Target, a DUF2087 domain-containing protein from Alphaproteobacteria: MLGMQDKTIDNALLALRKQIIRAGGKGLNHVEVLLRQRGVDMPRVMPPKRQDAAKRGHMRLLVLEALIDGPKPLTGIAEYVSARRPEIDYSVAYTRCGQCLAKLRNAGRVRREGRMWRNRR
Starting binder, an antibody Fv with a heavy chain (VH) and a light chain (VL): VH: EVQLVESGAEVKKPGASVKVSCKASGYTFTSYAMHWVRQAPGQRLEWMGWIRPKSGKTKYSQKFQDRVTITRDTSASTAYMELSSLRSEDTAIYYCARALYRVTSSVIDDGETDLEYWGQGTLVTVSS VL: QSALTQPASVSGSPGQSITISCTGTSSINDFIVPVSWFQQHPGKAPKLMLYDDSKRPSGVSSRFSGSKSGNTASLTISGLQAEDEADYYCSSENPYEPVVFGGGTKLTVL

Predicted complex (target, then binder):
Amino acid sequence: MLGMQDKTIDNALLALRKQIIRAGGKGLNHVEVLLRQRGVDMPRVMPPKRQDAAKRGHMRLLVLEALIDGPKPLTGIAEYVSARRPEIDYSVAYTRCGQCLAKLRNAGRVRREGRMWRNRR
Amino acid sequence: EVQLVESGAEVKKPGASVKVSCKASGYTFTSYAMHWVRQAPGQRLEWMGWIRPKSGKTKYSQKFQDRVTITRDTSASTAYMELSSLRSEDTAIYYCARALYRVTSSVIDDGETDLEYWGQGTLVTVSS
Amino acid sequence: QSALTQPASVSGSPGQSITISCTGTSSINDFIVPVSWFQQHPGKAPKLMLYDDSKRPSGVSSRFSGSKSGNTASLTISGLQAEDEADYYCSSENPYEPVVFGGGTKLTVL
């Protein structure tokens, strides 16, 4: 009971720590404090590969990819991105795609006419 | 000249249904989305849904999706909105409204949701 | 249902310019999604005054102009006239609905 339950708790905390580091969520400091208090060695967690890394960078690539075969409205771009990243809620994808399009427009990479977004030639 | 003529005012009891019609003229009925928008007394405009008359495809507001049905009769150039399980808070003027630009089957048209032409409105009163 | 915020009322005198604001959340951020404007006189259907932020349908006076900065869209009426007294609604989209209306602004011409 003692050694098995403690190992289960420590493994759960280590799994949560890995999940937070890889996904970029909140609470890492609290989890690491708990692990230190329990005397658990914390292994190095490698960040995800660039294609899995910060959603904003990967989002830019998907947004540009969505526009390769023609213009799309923001809802269509968000659907394209959601289909390829099903772990992202659609409403979050919608917001992030919009933010990405604003930056791409300011950089001269895309333009909007009405509701339709398109690559610049 | 584009015209949208709605059916006459209705008085209904709670729990009943109402079906409002919108007869279109002056354009190719199947080329433009038709929307339904309501306005309760002293309240804001509320979007209820749209229909693409050629395909019959619809989209409904989350608020109304369980009670609203939008249909059309392409041979009569008429759209319909039916609201079921009426409550007193459904007392409102119900408008049909046509999109500014035509629908294209291969491309999402950016003007499909701009509401240029409106019916005169149909008052639906729900009272016990 | 609405994430678009408008002032409840604005007023101006004949000949003046007035501006009605429409503030959204992420849905109208930095010109990402277009905004439309509607005028409604009492007892009448709304009339489309502006679409795609600033475009006027045929027959709408050039006294009506639109702009957008950040998450705020603006309708400006120059050379204010008595017939401009009406309710004004902005509209845009959100992730789930293609048409969402603001709460409306009553314009009074003094």
């Amino acid at each position: 009971m003692l050694g098995m339950q403690d190992k289960t708790i420590d493994n759960a905390l280590l799994a949560l720590r890995k999940q937070i580091i890889r996904a970029g969520g909140k609470g890492l400091n609290h989890v690491e404090v708990l692990l230190r208090q329990r005397g658990v060695d914390m292994p190095r967690v490698m960040p995800p590969k660039r294609q899995d890394a910060a959603k904003r960078g990967h989002m830019r690539l998907l947004v540009l990819e969505a526009l390769i075969d023609g213009p799309k409205p923001l809802t269509g771009i968000a659907e394209y991105v959601s289909a390829r990243r099903p772990e992202i809620d659609y409403s979050v994808a919608y917001t992030r795609c919009g933010q990405c399009l604003a930056k791409l427009r300011n950089a001269g990479r895309v333009r909007r006419e009405g509701r339709m977004w398109r690559n610049r030639r | 000249e584009v015209q949208l003529v709605e059916s006459g005012a209705e008085v209904k009891k709670p729990g009943a249904s109402v079906k409002v019609s919108c007869k279109a003229s002056g354009y190719t009925f199947t080329s433009y989305a038709m929307h339904w928008v309501r306005q309760a007394p002293g309240q804001r405009l509320e979007w209820m849904g749209w229909i693409r008359p050629k395909s019959g495809k619809t989209k409904y507001s989350q608020k109304f999706q369980d009670r609203v049905t939008i249909t059309r009769d392409t041979s009569a150039s008429t759209a319909y909105m039916e609201l079921s399980s009426l409550r007193s808070e459904d007392t409102a003027i119900y408008y049909c409204a046509r999109a500014l630009y035509r629908v294209t089957s291969s491309v999402i048209d950016d003007g499909e949701t701009d509401l240029e032409y409106w019916g005169q409105g149909t008052l639906v009163t729900v009272s016990s | 249902q609405s994430a678009l915020t408008q002032p409840a009322s604005v007023s101006g005198s004949p000949g003046q310019s007035i501006t009605i604001s429409c503030t959204g959340t992420s849905s109208i951020n930095d010109f990402i999604v277009p905004v439309s404007w509607f005028q409604q006189h009492p007892g009448k259907a709304p009339k489309l005054m502006l679409y795609d932020d600033s475009k006027r349908p045929s027959g709408v006076s050039s006294r009506f102009s639109g702009s957008k900065s950040g998450n705020t869209a603006s309708l400006t009426i120059s050379g204010l006239q008595a017939e401009d007294e009406a309710d004004y609604y902005c509209s845009s989209e959100n992730p789930y609905e293609p048409v969402v209306f603001g709460g409306g602004t009553k314009l009074t011409v003094l």

The binder's residues are numbered sequentially along each chain as shown, not by an antibody numbering scheme. Everything here, the structures as well as the binding outcomes, is estimated by computation from predicted interfaces; nothing has been measured.

The site on the target combines two helical stretches, around Tyr90 to Tyr94 and Gly98 to Arg105, with a strand-and-loop segment from Arg112 to Trp117. Pro73, Leu74 and Thr75 lie at its edge. It offers greasy and aromatic surface (Tyr90, Tyr94, Ala102, Trp117) beside strong positive charge (Arg105, Arg112, Arg115), with one acidic residue, Glu113, among the arginines.

In the starting model, the light chain makes most of the contacts. Its Asp52 and Asp53 form salt bridges with target Arg112, Glu93 pairs with Arg115, Ile32 packs against Gly98, Leu101, Ala102 and Trp117, and Pro95 and Tyr96 lie against Tyr90 and Ser91. The heavy chain contributes through CDR-H3, where Ile108 meets Pro73 and Thr113 hydrogen-bonds to Arg115.

Each round below tests one edit, or a pair, on the best design so far.

Problem: Light-chain Ile28 sits in CDR-L1. Could I28D boost the binder's hold on the target?

Solution: Yes, it likely boosts binding, and the edit is carried forward. The contacts don't explain why: neither Ile28 nor Asp28 touches the target steadily. Nearby, the backbone hydrogen bonds from light-chain Asp30 to Arg105 and from Phe31 to Arg112 disappear, while Ile32 gains one to Arg112. One possible reason is charge, since an acidic residue may be favored near so many arginines even without touching one.

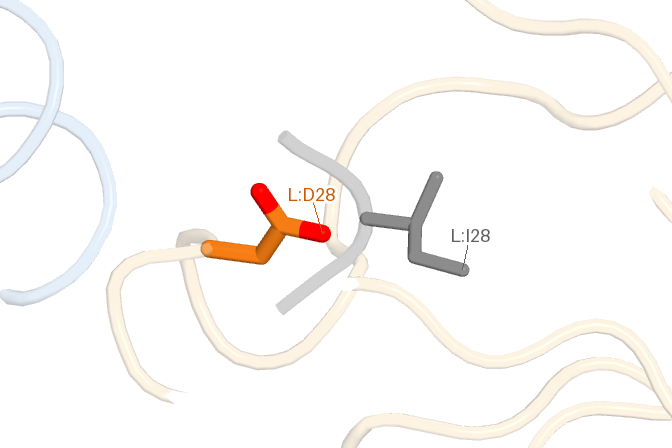
Light-chain I28D, old side chain gray and new one orange, with the old binder laid onto the new pose; no target residue, which would be blue, is close enough to be drawn. Here and below, any dashes link polar atoms that lie close in one sampled model; the description keeps to bonds found in a majority of the models.

Problem: Light-chain Pro34, at the end of CDR-L1, packs on target Arg112, Gly114 and Arg115. Suppose P34Y were present. Would this become a poorer binder of the target?

Solution: Yes, a poorer one, by prediction, so Pro34 stays. Tyr34 makes plenty of contacts of its own: its side chain hydrogen-bonds to the backbone of Leu74 and Arg115 and to Trp117, and it still packs on Arg112 and Arg115. But the whole pose shifts, and light-chain Ile32 loses its packing on Ala102 and Trp117 and its backbone hydrogen bond to Arg112. Tyr is much larger than Pro, and making room for it may cost more than its new bonds return.

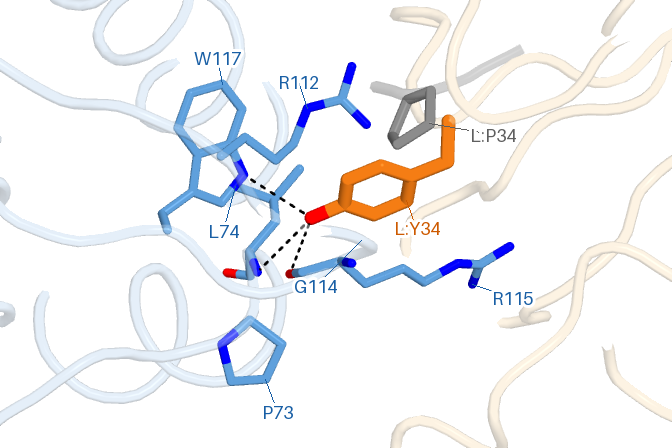
Light-chain P34Y, with the old binder laid onto the new pose, near target Pro73, Leu74, Arg112, Gly114, Arg115 and Trp117.

Problem: Light-chain Asp52, in CDR-L2, forms a salt bridge with target Arg112, and its side chain hydrogen-bonds to the backbone of Gly114. Does D52N reduce the binder's affinity for the target?

Solution: No, the prediction leaves it about as it is, and the best design so far keeps Asp52. Asn52 has no charge, so the salt bridge goes, and so does the bond to Gly114. A hydrogen bond to Arg112 remains. Asn is still polar, and that remaining bond may be enough to hold the level.

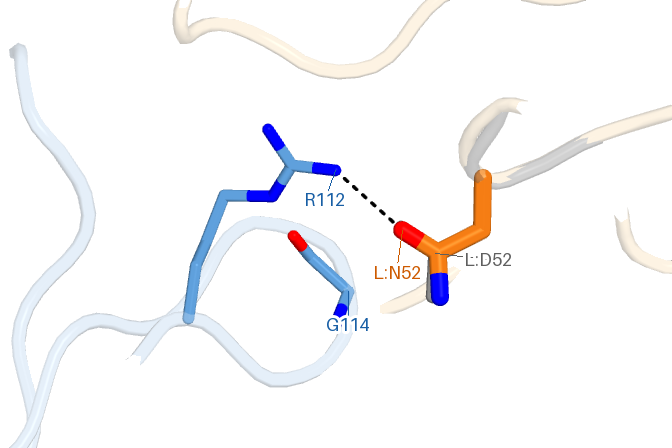
Light-chain D52N, with the old binder laid onto the new pose, near target Arg112 and Gly114.

Problem: Light-chain Pro95, in CDR-L3, packs on target Tyr94, and its backbone hydrogen-bonds to Tyr90. Please excuse the basic question, but what does P95D do to affinity for the target?

Solution: Reduces it, and by a large margin, according to the prediction. The edit is dropped. The model no longer places the complex reliably, so the contacts of Asp95 can't be read. A likely reason is polarity: Asp puts a negative charge where a nonpolar ring had rested against an aromatic one.

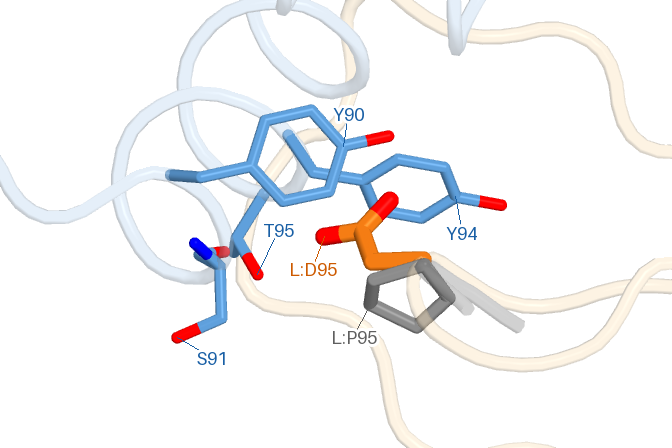
Light-chain P95D, with the variant laid onto the earlier design's pose, near target Tyr90, Ser91, Tyr94 and Thr95.

Problem: Two light-chain edits come together here, N29S in CDR-L1 and N94G in CDR-L3. Asn29 lightly touches target Thr95, Gly98 and Gln99, and Asn94 grazes Tyr94. Predict the direction in which the pair shifts affinity for the target.

Solution: Neither direction; affinity is likely unchanged, and neither edit is kept. Ser29 still grazes Gln99, and Gly94 lightly touches Thr75 and Tyr94. Two hydrogen bonds to Arg115 vanish, one from heavy-chain Thr113 and one from the backbone of light-chain Pro98, without a visible penalty. Both edited side chains had only slight contact to lose, which may be why so little changes. The pair can't show whether one edit offsets the other.

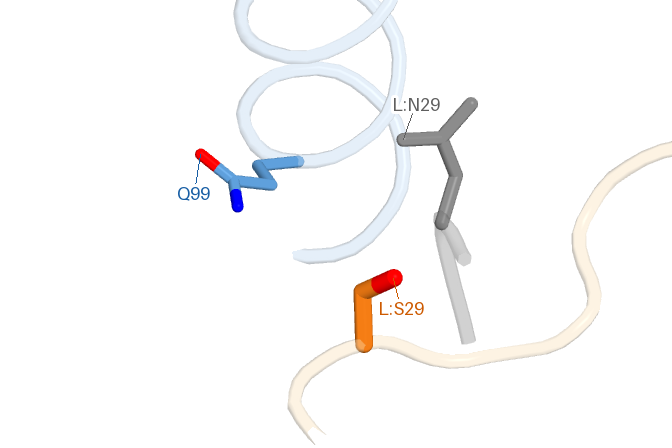
Light-chain N29S, with the old binder laid onto the new pose, near target Gln99.

Problem: Light-chain Asp53, beside Asp52 in CDR-L2, also forms a salt bridge with target Arg112. Is the D53S variant a weaker or stronger partner for the target?

Solution: Weaker, it appears, and far weaker, so Asp53 stays. The predicted complex loses its dependable pose, leaving no trustworthy contacts for Ser53. Ser is small and neutral and can't form a salt bridge with Arg112, which probably accounts for much of the drop.

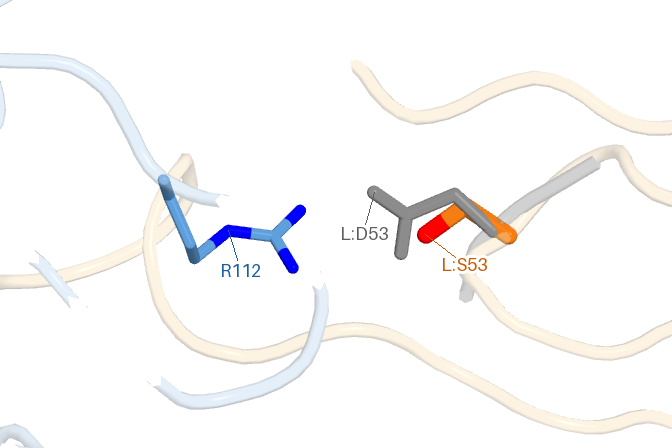
Light-chain D53S, with the variant laid onto the earlier design's pose, near target Arg112.

Problem: The same residue, light-chain Asp53 with its salt bridge to target Arg112, can also be given the opposite charge. Could D53R boost binding to the target?

Solution: No, it likely reduces binding, again by a wide margin, and it isn't carried forward. Here too the model finds no arrangement it can trust. Arg53 would set a positive charge near the positive Arg112, so repulsion is a plausible cause. Losing the negative charge fits the results for both Ser and Arg here.

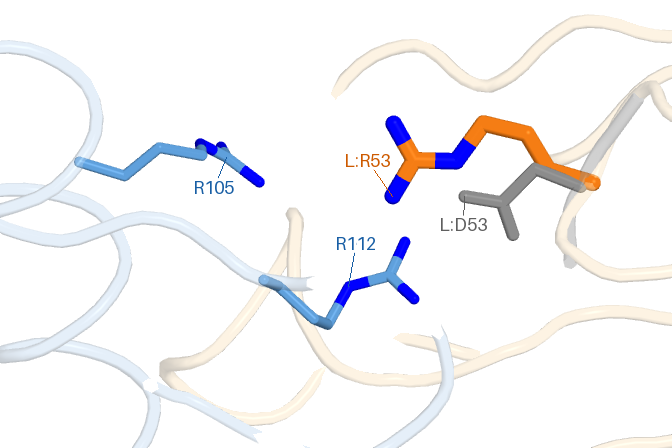
Light-chain D53R, with the variant laid onto the earlier design's pose, near target Arg105 and Arg112.

Problem: Light-chain Lys55, in CDR-L2, forms a salt bridge with target Glu113. Suppose K55S were present. Would the design become a poorer binder of the target?

Solution: Yes, a much poorer one, by prediction, and Lys55 is retained. Ser55 has no steady contact with the target. The heavy chain picks up some packing, Ile108 on Pro73 and Asp110 on Met116, but this doesn't make up the difference. The simplest inference is that a neutral Ser can't replace the charge pairing with Glu113.

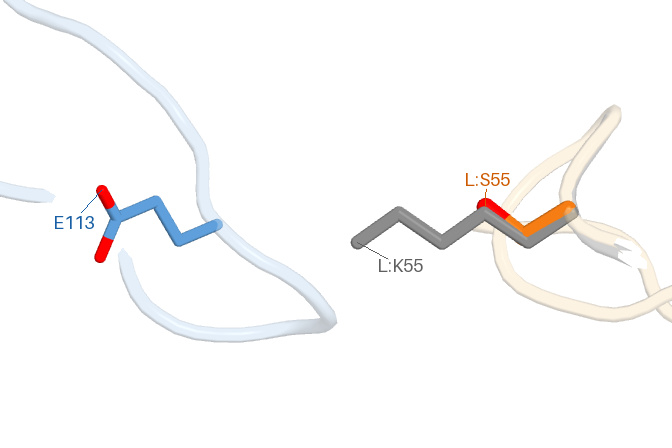
Light-chain K55S, near target Glu113.

Problem: Two light-chain edits are made at once, I32V in CDR-L1 and Y96H in CDR-L3. Ile32 packs on target Gly98, Leu101, Ala102 and Trp117, and its backbone hydrogen-bonds to Arg112; Tyr96 packs on Tyr90 and Ser91. Does the pair reduce the binder's affinity for the target?

Solution: Yes, it is predicted to reduce it, and both edits are set aside. Val32 keeps everything except the packing on Leu101. His96 fares less well, only grazing Ser91, while neighboring Pro95 gains packing on Ser91 but loses its backbone hydrogen bond to Tyr90. His is smaller and more polar than Tyr, which may weaken this patch, but this round alone can't assign the loss to either edit.

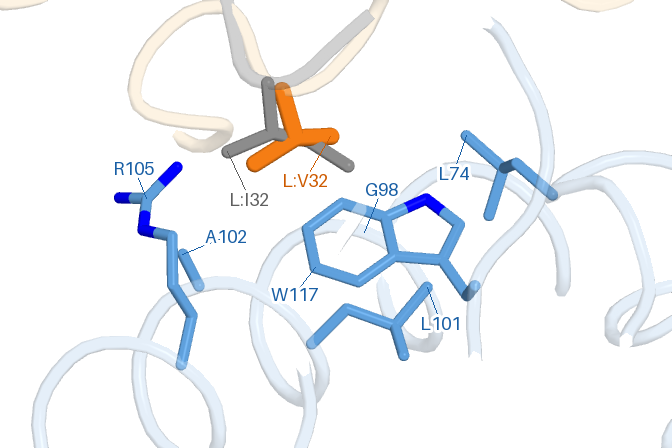
Light-chain I32V, near target Leu74, Gly98, Leu101, Ala102, Arg105 and Trp117.

Problem: Another CDR-L1 pair on the light chain is N29D with P34H. Asn29 lightly touches target Thr95, Gly98 and Gln99, while Pro34 packs on Arg112, Gly114 and Arg115. Please excuse the basic question, but what do these edits do to affinity for the target?

Solution: Together they reduce it, sharply, according to the prediction, and neither is kept. No reliable pose emerges, so the contacts of Asp29 and His34 remain unknown. His is larger and more polar than Pro, which may disturb the close packing at position 34, but the share owed to each edit can't be separated.

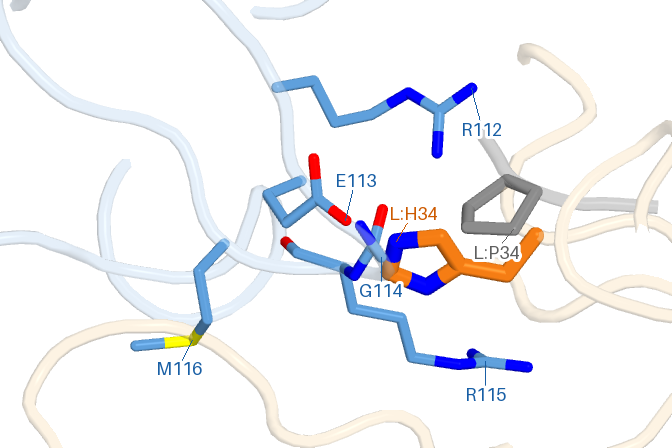
Light-chain P34H, with the variant laid onto the earlier design's pose, near target Arg112, Glu113, Gly114, Arg115 and Met116.

Problem: Light-chain Pro34, packed on target Arg112, Gly114 and Arg115, is now changed on its own to a large aromatic residue. Predict the direction in which P34W shifts affinity for the target.

Solution: Downward; affinity likely drops a long way, and Pro34 remains in the best design so far. The model can't settle the complex, so no contacts can be credited to Trp34. Size is the likeliest problem: Tyr, His and Trp are all bulkier than Pro, and every variant carrying one of them here is predicted to do worse.

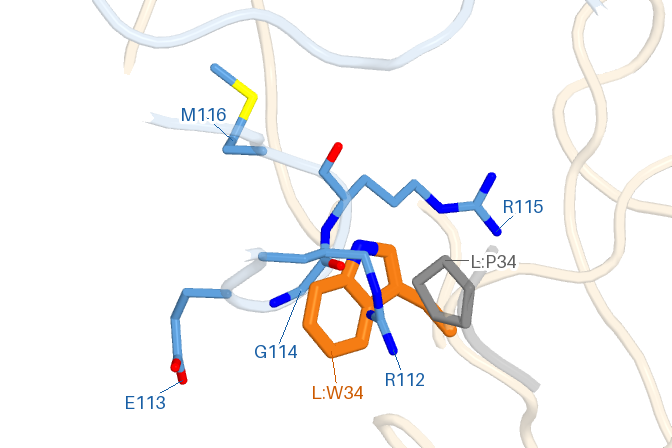
Light-chain P34W, with the variant laid onto the earlier design's pose, near target Arg112, Glu113, Gly114, Arg115 and Met116.

Problem: Two more light-chain edits arrive as a pair, V33T in CDR-L1 and E97N in CDR-L3. Val33 lightly touches target Leu74, Tyr94 and Arg112; Glu97 has no steady contact. Is this variant a weaker or stronger partner for the target?

Solution: Stronger, it appears, and both edits join I28D in the best design so far. The contacts don't say why. Thr33 grazes the same three residues as Val33 did, and Asn97 touches nothing steadily, just like Glu97. The gain belongs to the pair until the edits are tested separately.

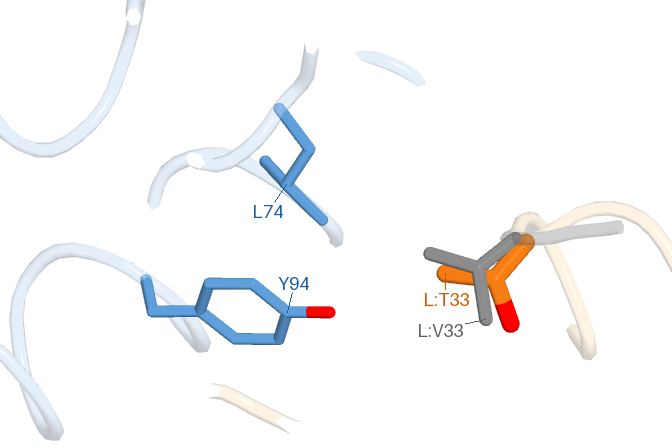
Light-chain V33T, near target Leu74 and Tyr94.

Problem: Light-chain Ile32 now packs on target Gly98, Ala102 and Trp117, with its backbone hydrogen-bonded to Arg112. Could I32V, this time alone, boost binding to the target?

Solution: Yes, it likely boosts binding, and Val32 is carried forward. Val32 keeps the packing on Gly98 and the backbone bond to Arg112 but loses steady packing on Ala102 and Trp117. In return, the backbone of light-chain Asp30 gains a hydrogen bond to Gln99. Val is slightly smaller than Ile, and the easier fit may help this loop settle. The result also makes Y96H the likelier culprit in the earlier pair, though the background has changed since then.

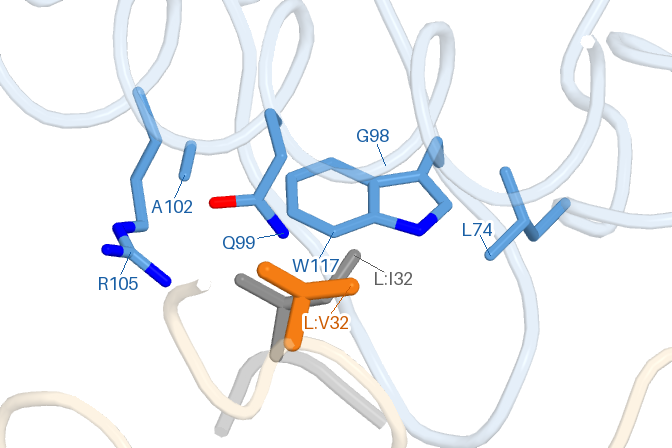
Light-chain I32V, near target Leu74, Gly98, Gln99, Ala102, Arg105 and Trp117.

Problem: Light-chain Asp30, in CDR-L1, packs on target Ala102, and its backbone hydrogen-bonds to Gln99. Suppose D30Y were present. Would the design become a poorer binder of the target?

Solution: Yes, a poorer one, by prediction, and Asp30 stays. Tyr30 has no steady contact with the target. Light-chain Val32 regains packing on Ala102 and Trp117, but heavy-chain Val107 loses Pro73 and light-chain Asn29 loses Gln99. Tyr is far bulkier than Asp and may not fit where Asp30 sat close to the helix.

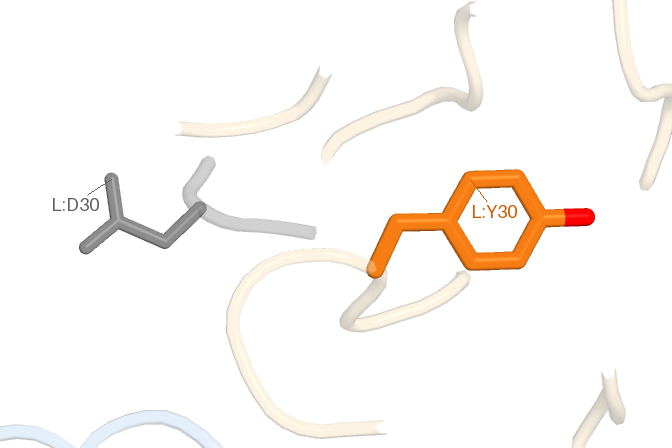
Light-chain D30Y, with the old binder laid onto the new pose; no target residue is close enough to be drawn.

The best design overall carries four light-chain edits, I28D, I32V, V33T and E97N, and is predicted to bind far better than the start: VH: EVQLVESGAEVKKPGASVKVSCKASGYTFTSYAMHWVRQAPGQRLEWMGWIRPKSGKTKYSQKFQDRVTITRDTSASTAYMELSSLRSEDTAIYYCARALYRVTSSVIDDGETDLEYWGQGTLVTVSS VL: QSALTQPASVSGSPGQSITISCTGTSSDNDFVTPVSWFQQHPGKAPKLMLYDDSKRPSGVSSRFSGSKSGNTASLTISGLQAEDEADYYCSSENPYNPVVFGGGTKLTVL

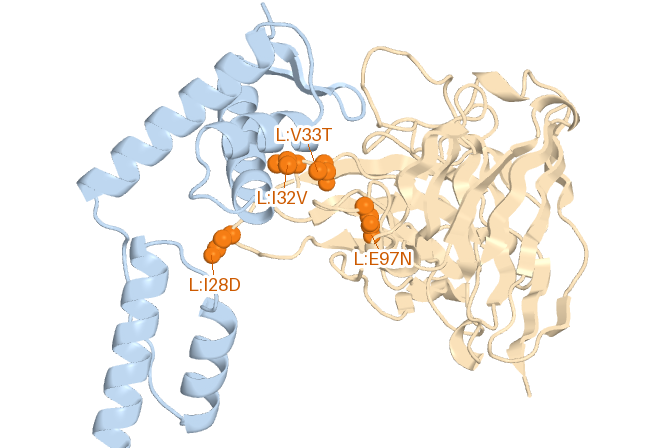
The whole final complex, target pale blue and binder pale orange, with the side chains that differ from the start shown as orange spheres.

Problem: What does this target want from a binder?

Solution: Above all, the predictions favor charges matched to its own. Light-chain position 53 should be acidic to meet Arg112, since both a neutral and a positive replacement fail badly. Position 52 is more forgiving: Asp and Asn come out about level. Position 55 should keep its Lys for Glu113. Glu93, which pairs with Arg115 and touches Tyr94, looks useful but is untested.

Between the charges, the predictions favor compact, nonpolar side chains. Position 34 wants Pro, and bulky replacements are best avoided. Position 95 also wants Pro against Tyr90 and Tyr94, not an acid. At position 32, Val is preferred to Ile in the later background. Tyr96 seems worth keeping against Tyr90 and Ser91, though His was tried there only alongside another edit. Position 30 favors Asp over Tyr.

Residues with little or no contact can matter too. Asp28 is predicted to help, as is the pair Thr33 and Asn97, for reasons the contacts leave open.